# Nanobody mutations against a putative quinol monooxygenase

The target is a putative quinol monooxygenase from the Klebsiella/Raoultella group.

Target sequence: MGMHVDLLVTLQPREDRVSELHESLLQLREASLAEPGCIDYRLGRAQSPCQKFYLSERWANEQALEKHEGMLHFIEGVQRIEACCLSVEIQKLVWSE

Starting nanobody, numbered sequentially along the chain: EVQLVESGGGLVQPGGSLRLSCAASGYTVSTLNTGWYRQAPGKGREFVAAIIKNGSTTYADSVKGRFTISRDNSKNTVYLQMNSLRAEDTAVYYCAAWELTTTLNMYWGQGTQVTVSS

Structure prediction before any mutation:
Amino acid sequence: MGMHVDLLVTLQPREDRVSELHESLLQLREASLAEPGCIDYRLGRAQSPCQKFYLSERWANEQALEKHEGMLHFIEGVQRIEACCLSVEIQKLVWSE
Amino acid sequence: EVQLVESGGGLVQPGGSLRLSCAASGYTVSTLNTGWYRQAPGKGREFVAAIIKNGSTTYADSVKGRFTISRDNSKNTVYLQMNSLRAEDTAVYYCAAWELTTTLNMYWGQGTQVTVSS
Repeated sequence: MGMHVDLLVTLQPREDRVSELHESLLQLREASLAEPGCIDYRLGRAQSPCQKFYLSERWANEQALEKHEGMLHFIEGVQRIEACCLSVEIQKLVWSE
Repeated sequence: EVQLVESGGGLVQPGGSLRLSCAASGYTVSTLNTGWYRQAPGKGREFVAAIIKNGSTTYADSVKGRFTISRDNSKNTVYLQMNSLRAEDTAVYYCAAWELTTTLNMYWGQGTQVTVSS
């Protein structure tokens, strides 16, 4: 019985890279949703004046997440995303129910 | 701290070969993801090849079949074997290491120039 892996990612964009970050995250979301191990992948933007972005991800198990981190679309995307951000925070979590 | 030192760049004729080295310190190469990126004049930095911590390798389409990434844990070094070089491979090649634990951090070397020219 596999345990899902849930991630919350918080991204603080550089002021002059907000649009590029948004495009990069949309592309990553599209490719990630096509992976068999991706259960959910949501992109959110903070309402103004804050310019933070959020990813809420659910993966079938740790193996699925590990495979994701080795995929070409992820590796190509990660450099662009890091370059567009002041910070990227990644939190594994358990959603309360 | 993570430090990455590239070497092995140079001038080579089309069709030639070079082997780039990325000597790592401050981490063990088997515990992080390590890869090569390149930047040609006037262009953005682009992905070339990676070896992730579990040993899996990934290549950009433009270099598949010509370039091979490998890792030598005893020397804490990652290599990029570049064969069948073309003029469009001319760039500064950067070694990068990254982890995805509680933050996304990328660490970069200073780069080594590769020039493919007659």

All structures and binding effects described here are computed predictions, not measurements.

## p.Ala50Asp

The binder's CDR2 residue Ala50 rests against target Ile75. How does aspartate compare with the incumbent, the best design so far?

The variant is far inferior by the score and has no reliable pose. Pressing a carboxylate against a hydrophobic side chain probably costs hydration without offering a polar partner.

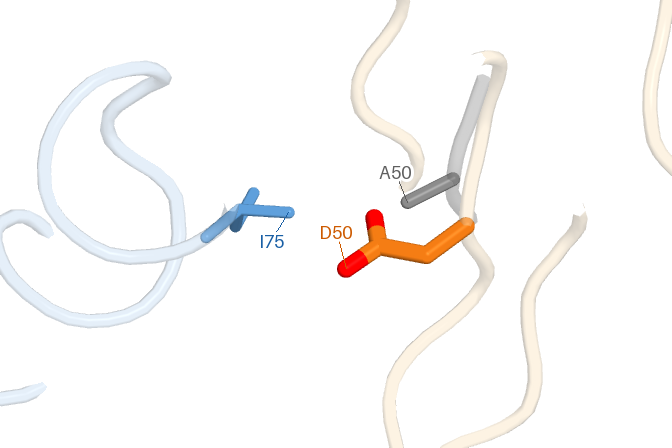
Close-up of p.Ala50Asp near target Ile75, with the old side chain gray, the new one orange and target residues blue. Dashes in these pictures mark polar contacts in a single prediction; only those that persist from model to model count as bonds in the text.

## p.Thr102Trp and p.Met106Ile

In CDR3, Thr102 forms a backbone hydrogen bond with target Ile90, while Met106 lies against target Gln79 and Glu82. What do tryptophan and isoleucine do here?

By the score, the pair is greatly inferior. No dependable binding mode emerges. Either the bulky indole or isoleucine's early branch could disturb the loop, but their effects cannot be separated.

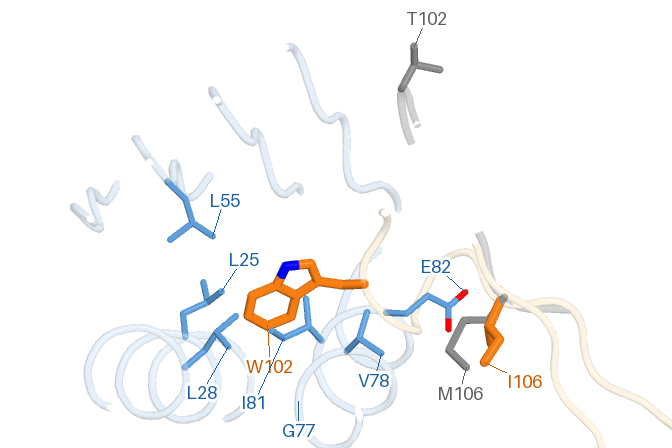
The p.Thr102Trp and p.Met106Ile variant overlaid on the incumbent's pose, with target residues including Val78, Ile81 and Glu82.

## p.Leu100Ile and p.Thr101Asn

CDR3's Leu100 contacts target Glu69, Phe74 and Ile90, and Thr101 grazes Ile90. Does it matter if they become isoleucine and asparagine?

The score is about level, so the incumbent stays. Ile100 keeps Glu69 and Phe74 but loses Ile90, which Asn101 only brushes. Retaining an aliphatic group beside Phe74 may be enough.

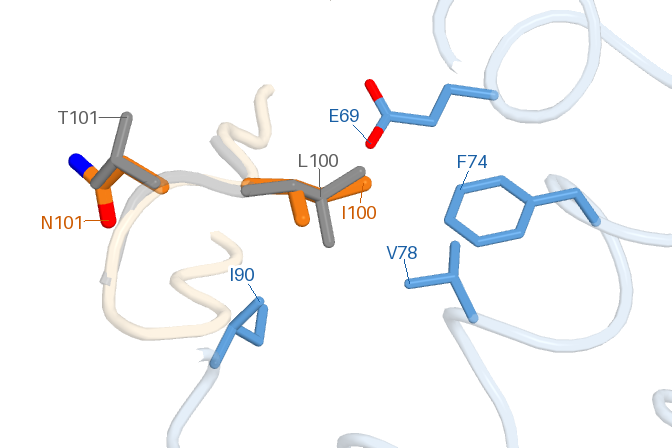
Close-up of p.Leu100Ile and p.Thr101Asn with target Glu69, Phe74, Val78 and Ile90.

## p.Met106Tyr

The binder's Met106 meets Gln79 and Glu82 on a target helix. What happens with tyrosine in its place?

This variant is superior by the score and becomes the incumbent. Tyr106 keeps those contacts, hydrogen-bonds to the Gln79 backbone and reaches target Val78, which the binder's Leu104 releases. A broad ring tipped with a hydroxyl plausibly suits this partly polar surface.

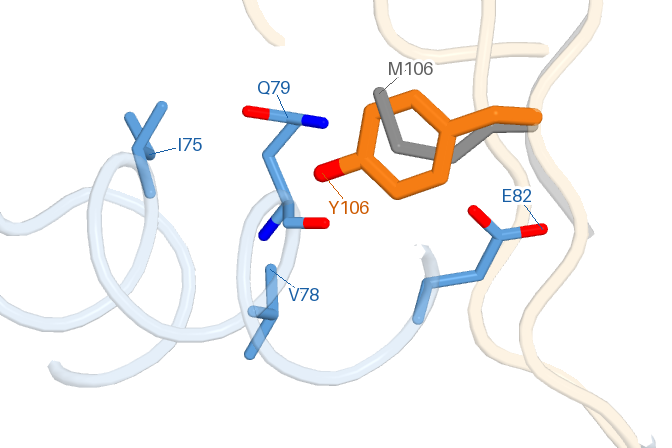
Close-up of p.Met106Tyr with target Ile75, Val78, Gln79 and Glu82.

## p.Thr102Pro and p.Leu104Val

The binder's Thr102 and Leu104 make backbone hydrogen bonds to target strand residues Ile90 and Val88, respectively. Leu104 also packs against Glu82 and Val88. How do proline and valine fare?

Together they are superior by the score, and both carry forward. The backbone bonds persist, and Val104 and neighboring Thr101 now press against Ile90. Proline may stiffen the loop while valine favors an extended strand, though neither earns the credit alone.

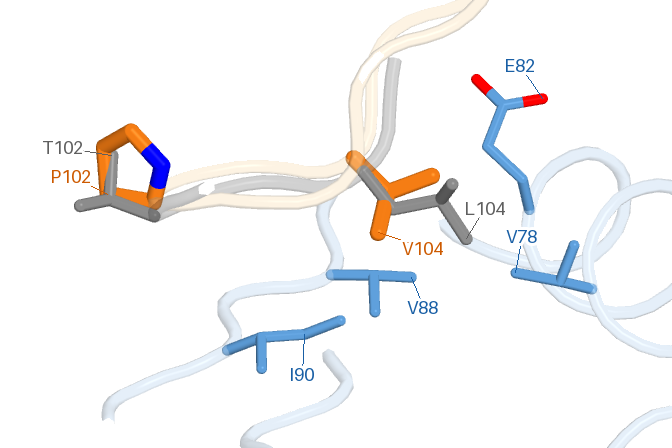
Close-up of p.Thr102Pro and p.Leu104Val with target Val78, Glu82, Val88 and Ile90.

## p.Val104Leu and p.Tyr106Lys

The binder's Val104 touches target Glu82, Val88 and Ile90, while Tyr106 engages Gln79 and Glu82. What follows from restoring leucine at 104 and placing lysine at 106?

The result is far inferior by the score. Leu104 only skims Glu82 and Val88, and Lys106 finds no lasting partner. The pose shifts: the binder's Asn33 and Arg45 gain hydrogen bonds to target Glu69 and Gln79, while its Asn54 loses target Glu66. Since leucine has already worked alongside Tyr106, lysine is the likelier culprit.

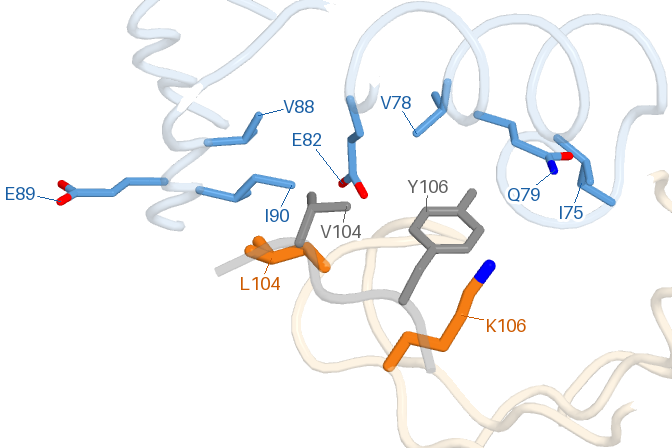
Close-up of p.Val104Leu and p.Tyr106Lys with target residues including Gln79, Glu82, Val88 and Ile90.

## p.Thr58Ser and p.Thr103Leu

CDR2's Thr58 hydrogen-bonds to the target's Gly70 backbone and nestles against Leu72 and Ile75. CDR3's Thr103 hardly reaches target Val88 and Glu89. How do serine at 58 and leucine at 103 compare?

They prove markedly inferior by the score. Leu103 gains packing on Glu89, and Tyr106 on Val78. Ser58 keeps its hydrogen bond but loses Leu72 and Ile75, and the binder's Trp98 also leaves Ile75. Threonine's methyl may matter to this hydrophobic patch, although that change is not tested alone.

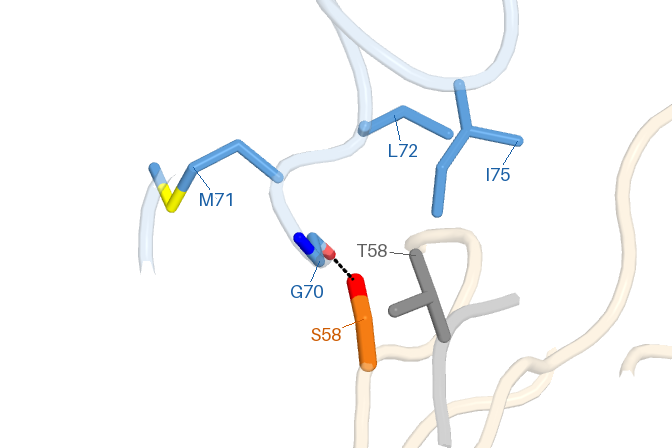
Close-up of p.Thr58Ser with target Gly70, Met71, Leu72 and Ile75.

## p.Ile52Lys

CDR2's Ile52 sits against target Gly70. What is the effect of lysine?

By the score it is far inferior, and its placement on the target is uncertain. Target Glu66 and Glu69 are nearby, but a short hydrophobic group probably fits the surface at glycine better than a long, charged one.

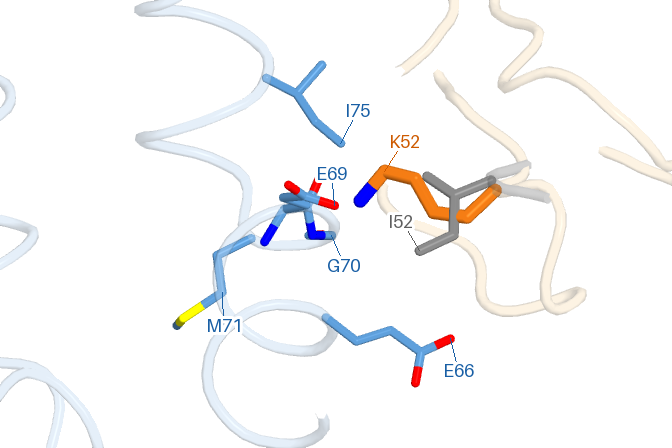
The p.Ile52Lys variant overlaid on the incumbent's pose, with target residues including Glu66, Glu69 and Gly70.

## p.Tyr106His

The binder's Tyr106 lies against target Gln79 and Glu82 and bonds to the Gln79 backbone. How does histidine's ring compare?

Histidine is inferior by a wide margin in the score, yielding no trustworthy pose. Its smaller, more polar ring may supply neither tyrosine's reach nor the nonpolar packing that methionine offers.

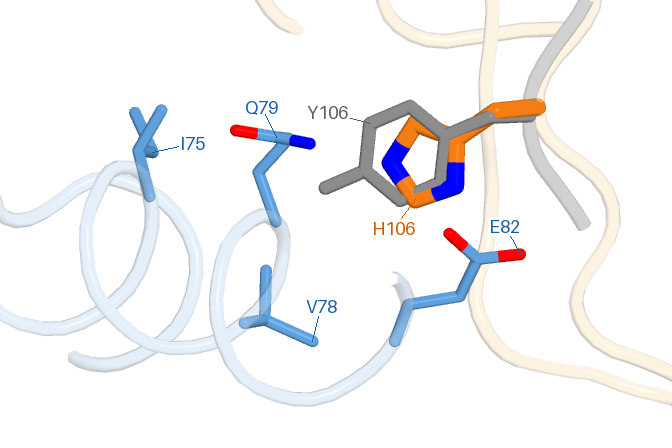
The p.Tyr106His variant overlaid on the incumbent's pose, with target Ile75, Val78, Gln79 and Glu82.

## p.Leu100Asn and p.Tyr106Asn

The binder's Leu100 now contacts target Glu69 and Phe74, and Tyr106 covers Gln79 and Glu82. What does asparagine at both positions do?

The score marks this variant as far inferior. The prediction settles on no convincing complex. Small amides probably strip nonpolar surface from both sites, though each mutation's share is unknown.

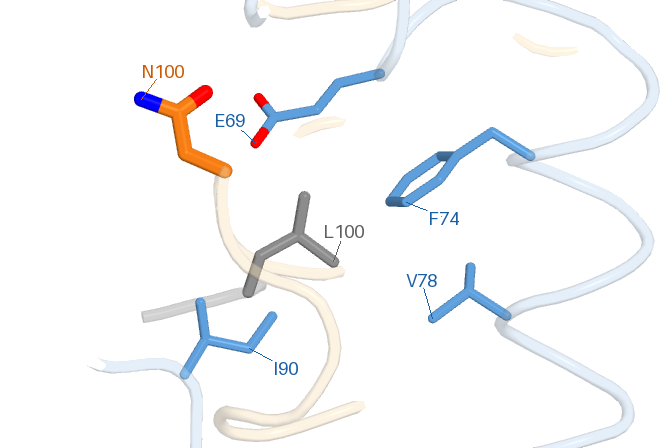
Close-up of p.Leu100Asn overlaid on the incumbent's pose, with target Glu69, Phe74, Val78 and Ile90.

## p.Val104Ile

The binder's Val104 fits among target Glu82, Val88 and Ile90. What difference does isoleucine's extra carbon make?

The two are roughly tied by the score, and valine stays. Ile104 preserves the packing and the backbone bond to Val88 while adding Val78. Either beta-branched hydrophobic residue appears to fill the site adequately.

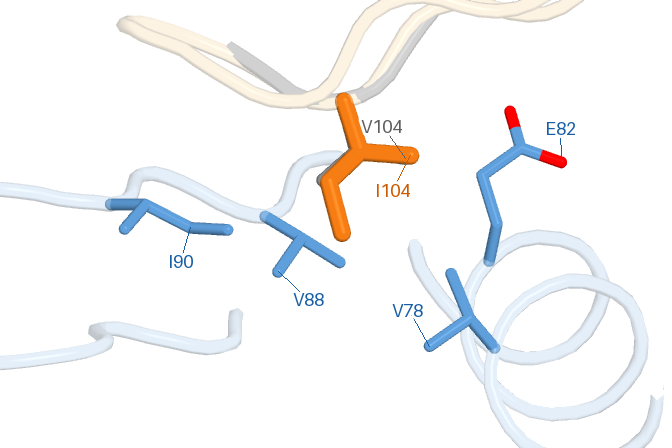
Close-up of p.Val104Ile with target Val78, Glu82, Val88 and Ile90.

## p.Leu100Trp and p.Thr103Tyr

The binder's Leu100 meets target Glu69 and Phe74, while Thr103 brushes Val88 and Glu89. How do tryptophan and tyrosine perform?

This combination is much inferior by the score. Trp100 retains leucine's partners, Tyr103 leans on Glu89 and Val104 reaches Val78, but the binder's Trp98 loses target Ile75. The large indole may displace the loop, though this pair alone cannot establish that.

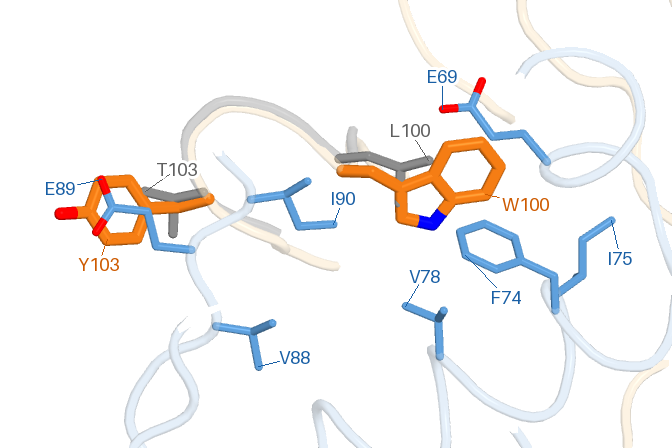
Close-up of p.Leu100Trp and p.Thr103Tyr with target residues including Glu69, Phe74, Ile75 and Glu89.

## p.Ile52Leu and p.Thr103Tyr

The binder's Ile52 contacts target Gly70, and Thr103 makes only glancing contact with Val88 and Glu89. What happens when leucine at 52 accompanies tyrosine at 103?

The variant emerges superior by the score and takes over as incumbent. Tyr103 packs against Glu89, whereas Leu52 merely grazes Glu69 and Gly70, and the binder's Asn54 stops packing on target Glu66. The ring may help by covering glutamate's aliphatic stem, but the contacts do not establish which mutation drives the gain. Tyrosine's acceptability here points to Trp100 as the previous variant's problem.

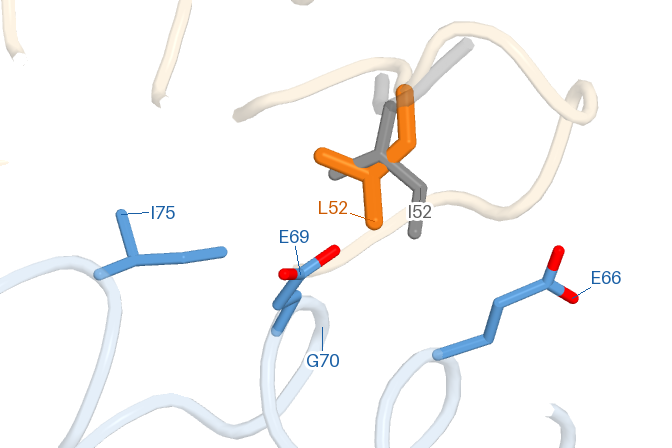
Close-up of p.Ile52Leu with target Glu66, Glu69, Gly70 and Ile75.

## p.Pro102Arg

The binder's Pro102 holds a backbone hydrogen bond to target Ile90, next to acidic Glu89. How does arginine fare?

Arginine is inferior by the score. It keeps the backbone bond and forms a salt bridge with Glu89, but the binder's Thr101 loses its packing on Ile90. An exposed ion pair may not repay the loss of that packing and of proline's rigidity.

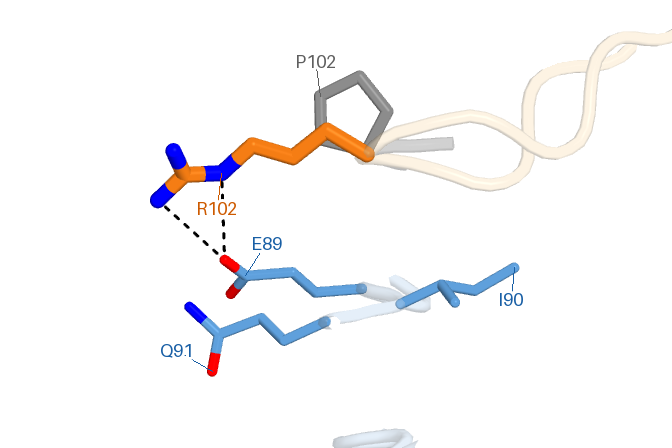
Close-up of p.Pro102Arg with target Glu89, Ile90 and Gln91.

## p.Leu52Pro and p.Pro102Arg

The binder's Leu52 lightly touches target Glu69 and Gly70, and Pro102 bonds to the Ile90 backbone. What results from proline at 52 with arginine at 102?

By the score, this variant is far inferior to the incumbent. It has no credible pose. Because Arg102 alone preserves one, Pro52 is implicated, perhaps through distortion of the CDR2 backbone.

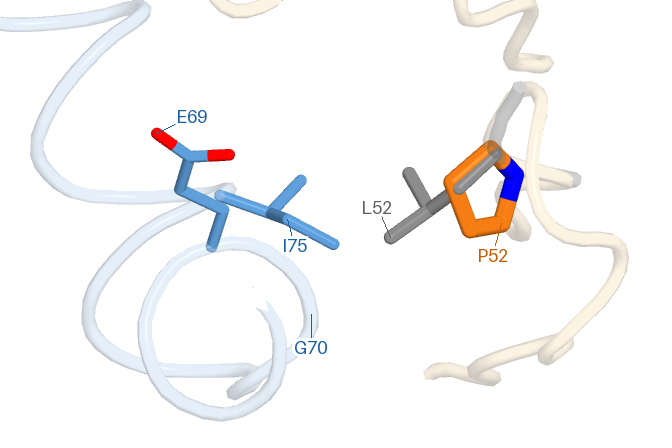
Close-up of p.Leu52Pro overlaid on the incumbent's pose, with target Glu69, Gly70 and Ile75.

## p.Tyr106Arg

In this incumbent, Tyr106 spans target Val78, Gln79 and Glu82 and bonds to the Gln79 backbone. What does arginine make of these neighbors?

It comes out greatly inferior by the score, with no well-defined docking position. The site seems to need uncharged packing more than a countercharge for Glu82, consistent with the lysine variant.

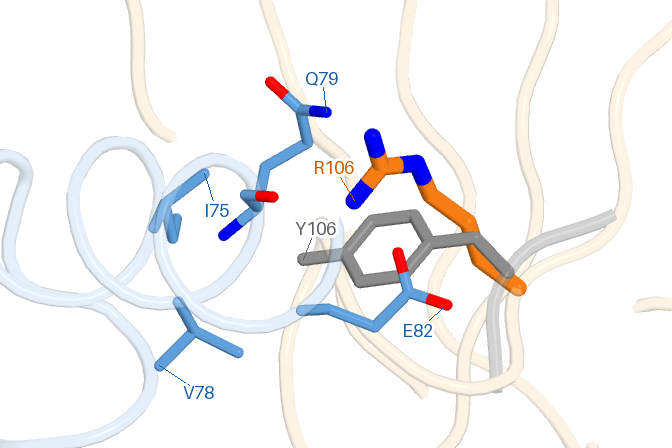
The p.Tyr106Arg variant overlaid on the incumbent's pose, with target Ile75, Val78, Gln79 and Glu82.

## p.Tyr106Val

The binder's Tyr106 combines packing on target Val78, Gln79 and Glu82 with its hydrogen bond. How does a compact hydrophobic residue compare?

Valine, too, is far inferior by the score. It still touches Gln79 and Glu82 but loses Val78 and the hydrogen bond. Hydrophobicity apparently needs enough reach to be useful here.

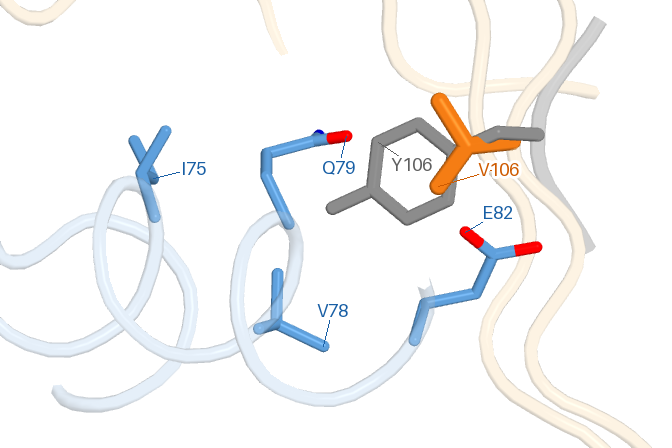
Close-up of p.Tyr106Val with target Ile75, Val78, Gln79 and Glu82.

## p.Val104Asn and p.Tyr106Asn

The binder's Val104 contacts target Glu82, Val88 and Ile90, beside Tyr106 on Val78, Gln79 and Glu82. What if both become asparagine?

The score shows the pair to be sharply inferior. No reliable arrangement is found. Short polar groups probably cover the nonpolar surface between helix and strand poorly, but neither mutation is isolated.

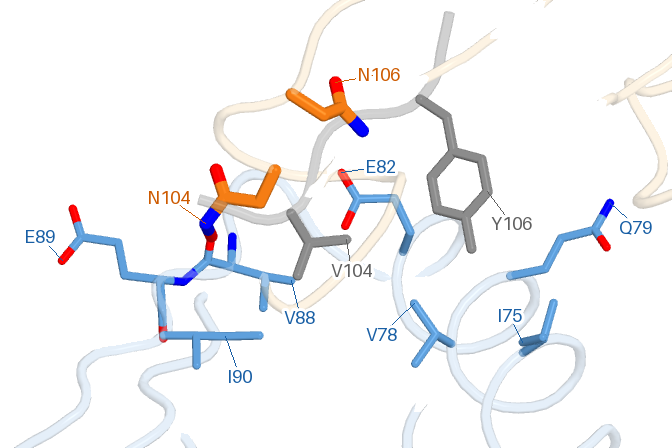
The p.Val104Asn and p.Tyr106Asn variant overlaid on the incumbent's pose, with target residues including Val78, Gln79, Glu82 and Val88.

## What this target wants from a binder

The best design carries p.Ile52Leu, p.Thr102Pro, p.Thr103Tyr, p.Leu104Val and p.Met106Tyr. It is far superior to the start by the score, and its interface is confidently predicted.

Final sequence: EVQLVESGGGLVQPGGSLRLSCAASGYTVSTLNTGWYRQAPGKGREFVAAILKNGSTTYADSVKGRFTISRDNSKNTVYLQMNSLRAEDTAVYYCAAWELTPYVNYYWGQGTQVTVSS

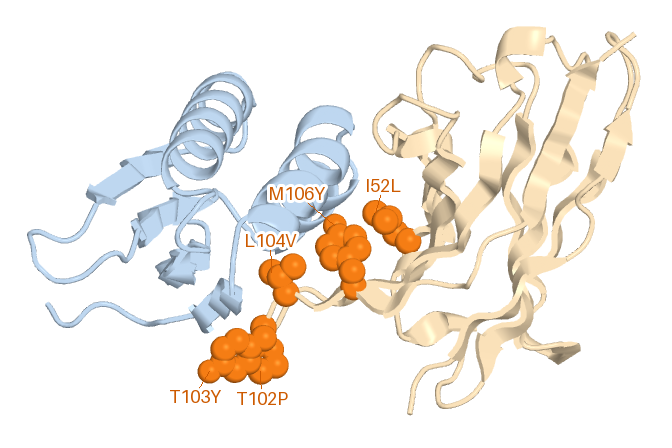
The whole final complex, with the target pale blue, the binder pale orange and side chains that differ from the start as orange spheres.

On the target's helical surface, the predictions favor tyrosine at binder position 106, covering Val78, Gln79 and Glu82 and bonding to the Gln79 backbone. They also favor keeping Thr58 against target Gly70, Leu72 and Ile75, a small nonpolar residue at 50, and leucine or isoleucine at 52 and 100. The unmutated framework adds Phe47 on target Leu72, Ile75 and Glu76, with Tyr37 and Trp108 on Gln79.

Along the target's strand, the predictions favor backbone pairing from binder positions 102 and 104 to Ile90 and Val88. Proline at 102 and valine or isoleucine at 104 suit this pairing, with Thr101 against Ile90 and Tyr103 over Glu89.

The predictions disfavor aspartate at 50, lysine or proline at 52, smaller or charged replacements for Tyr106, and probably tryptophan at 100. Despite the target's many glutamates, every variant that adds a positive charge is inferior, and close-fitting, uncharged side chains give the best predicted binding.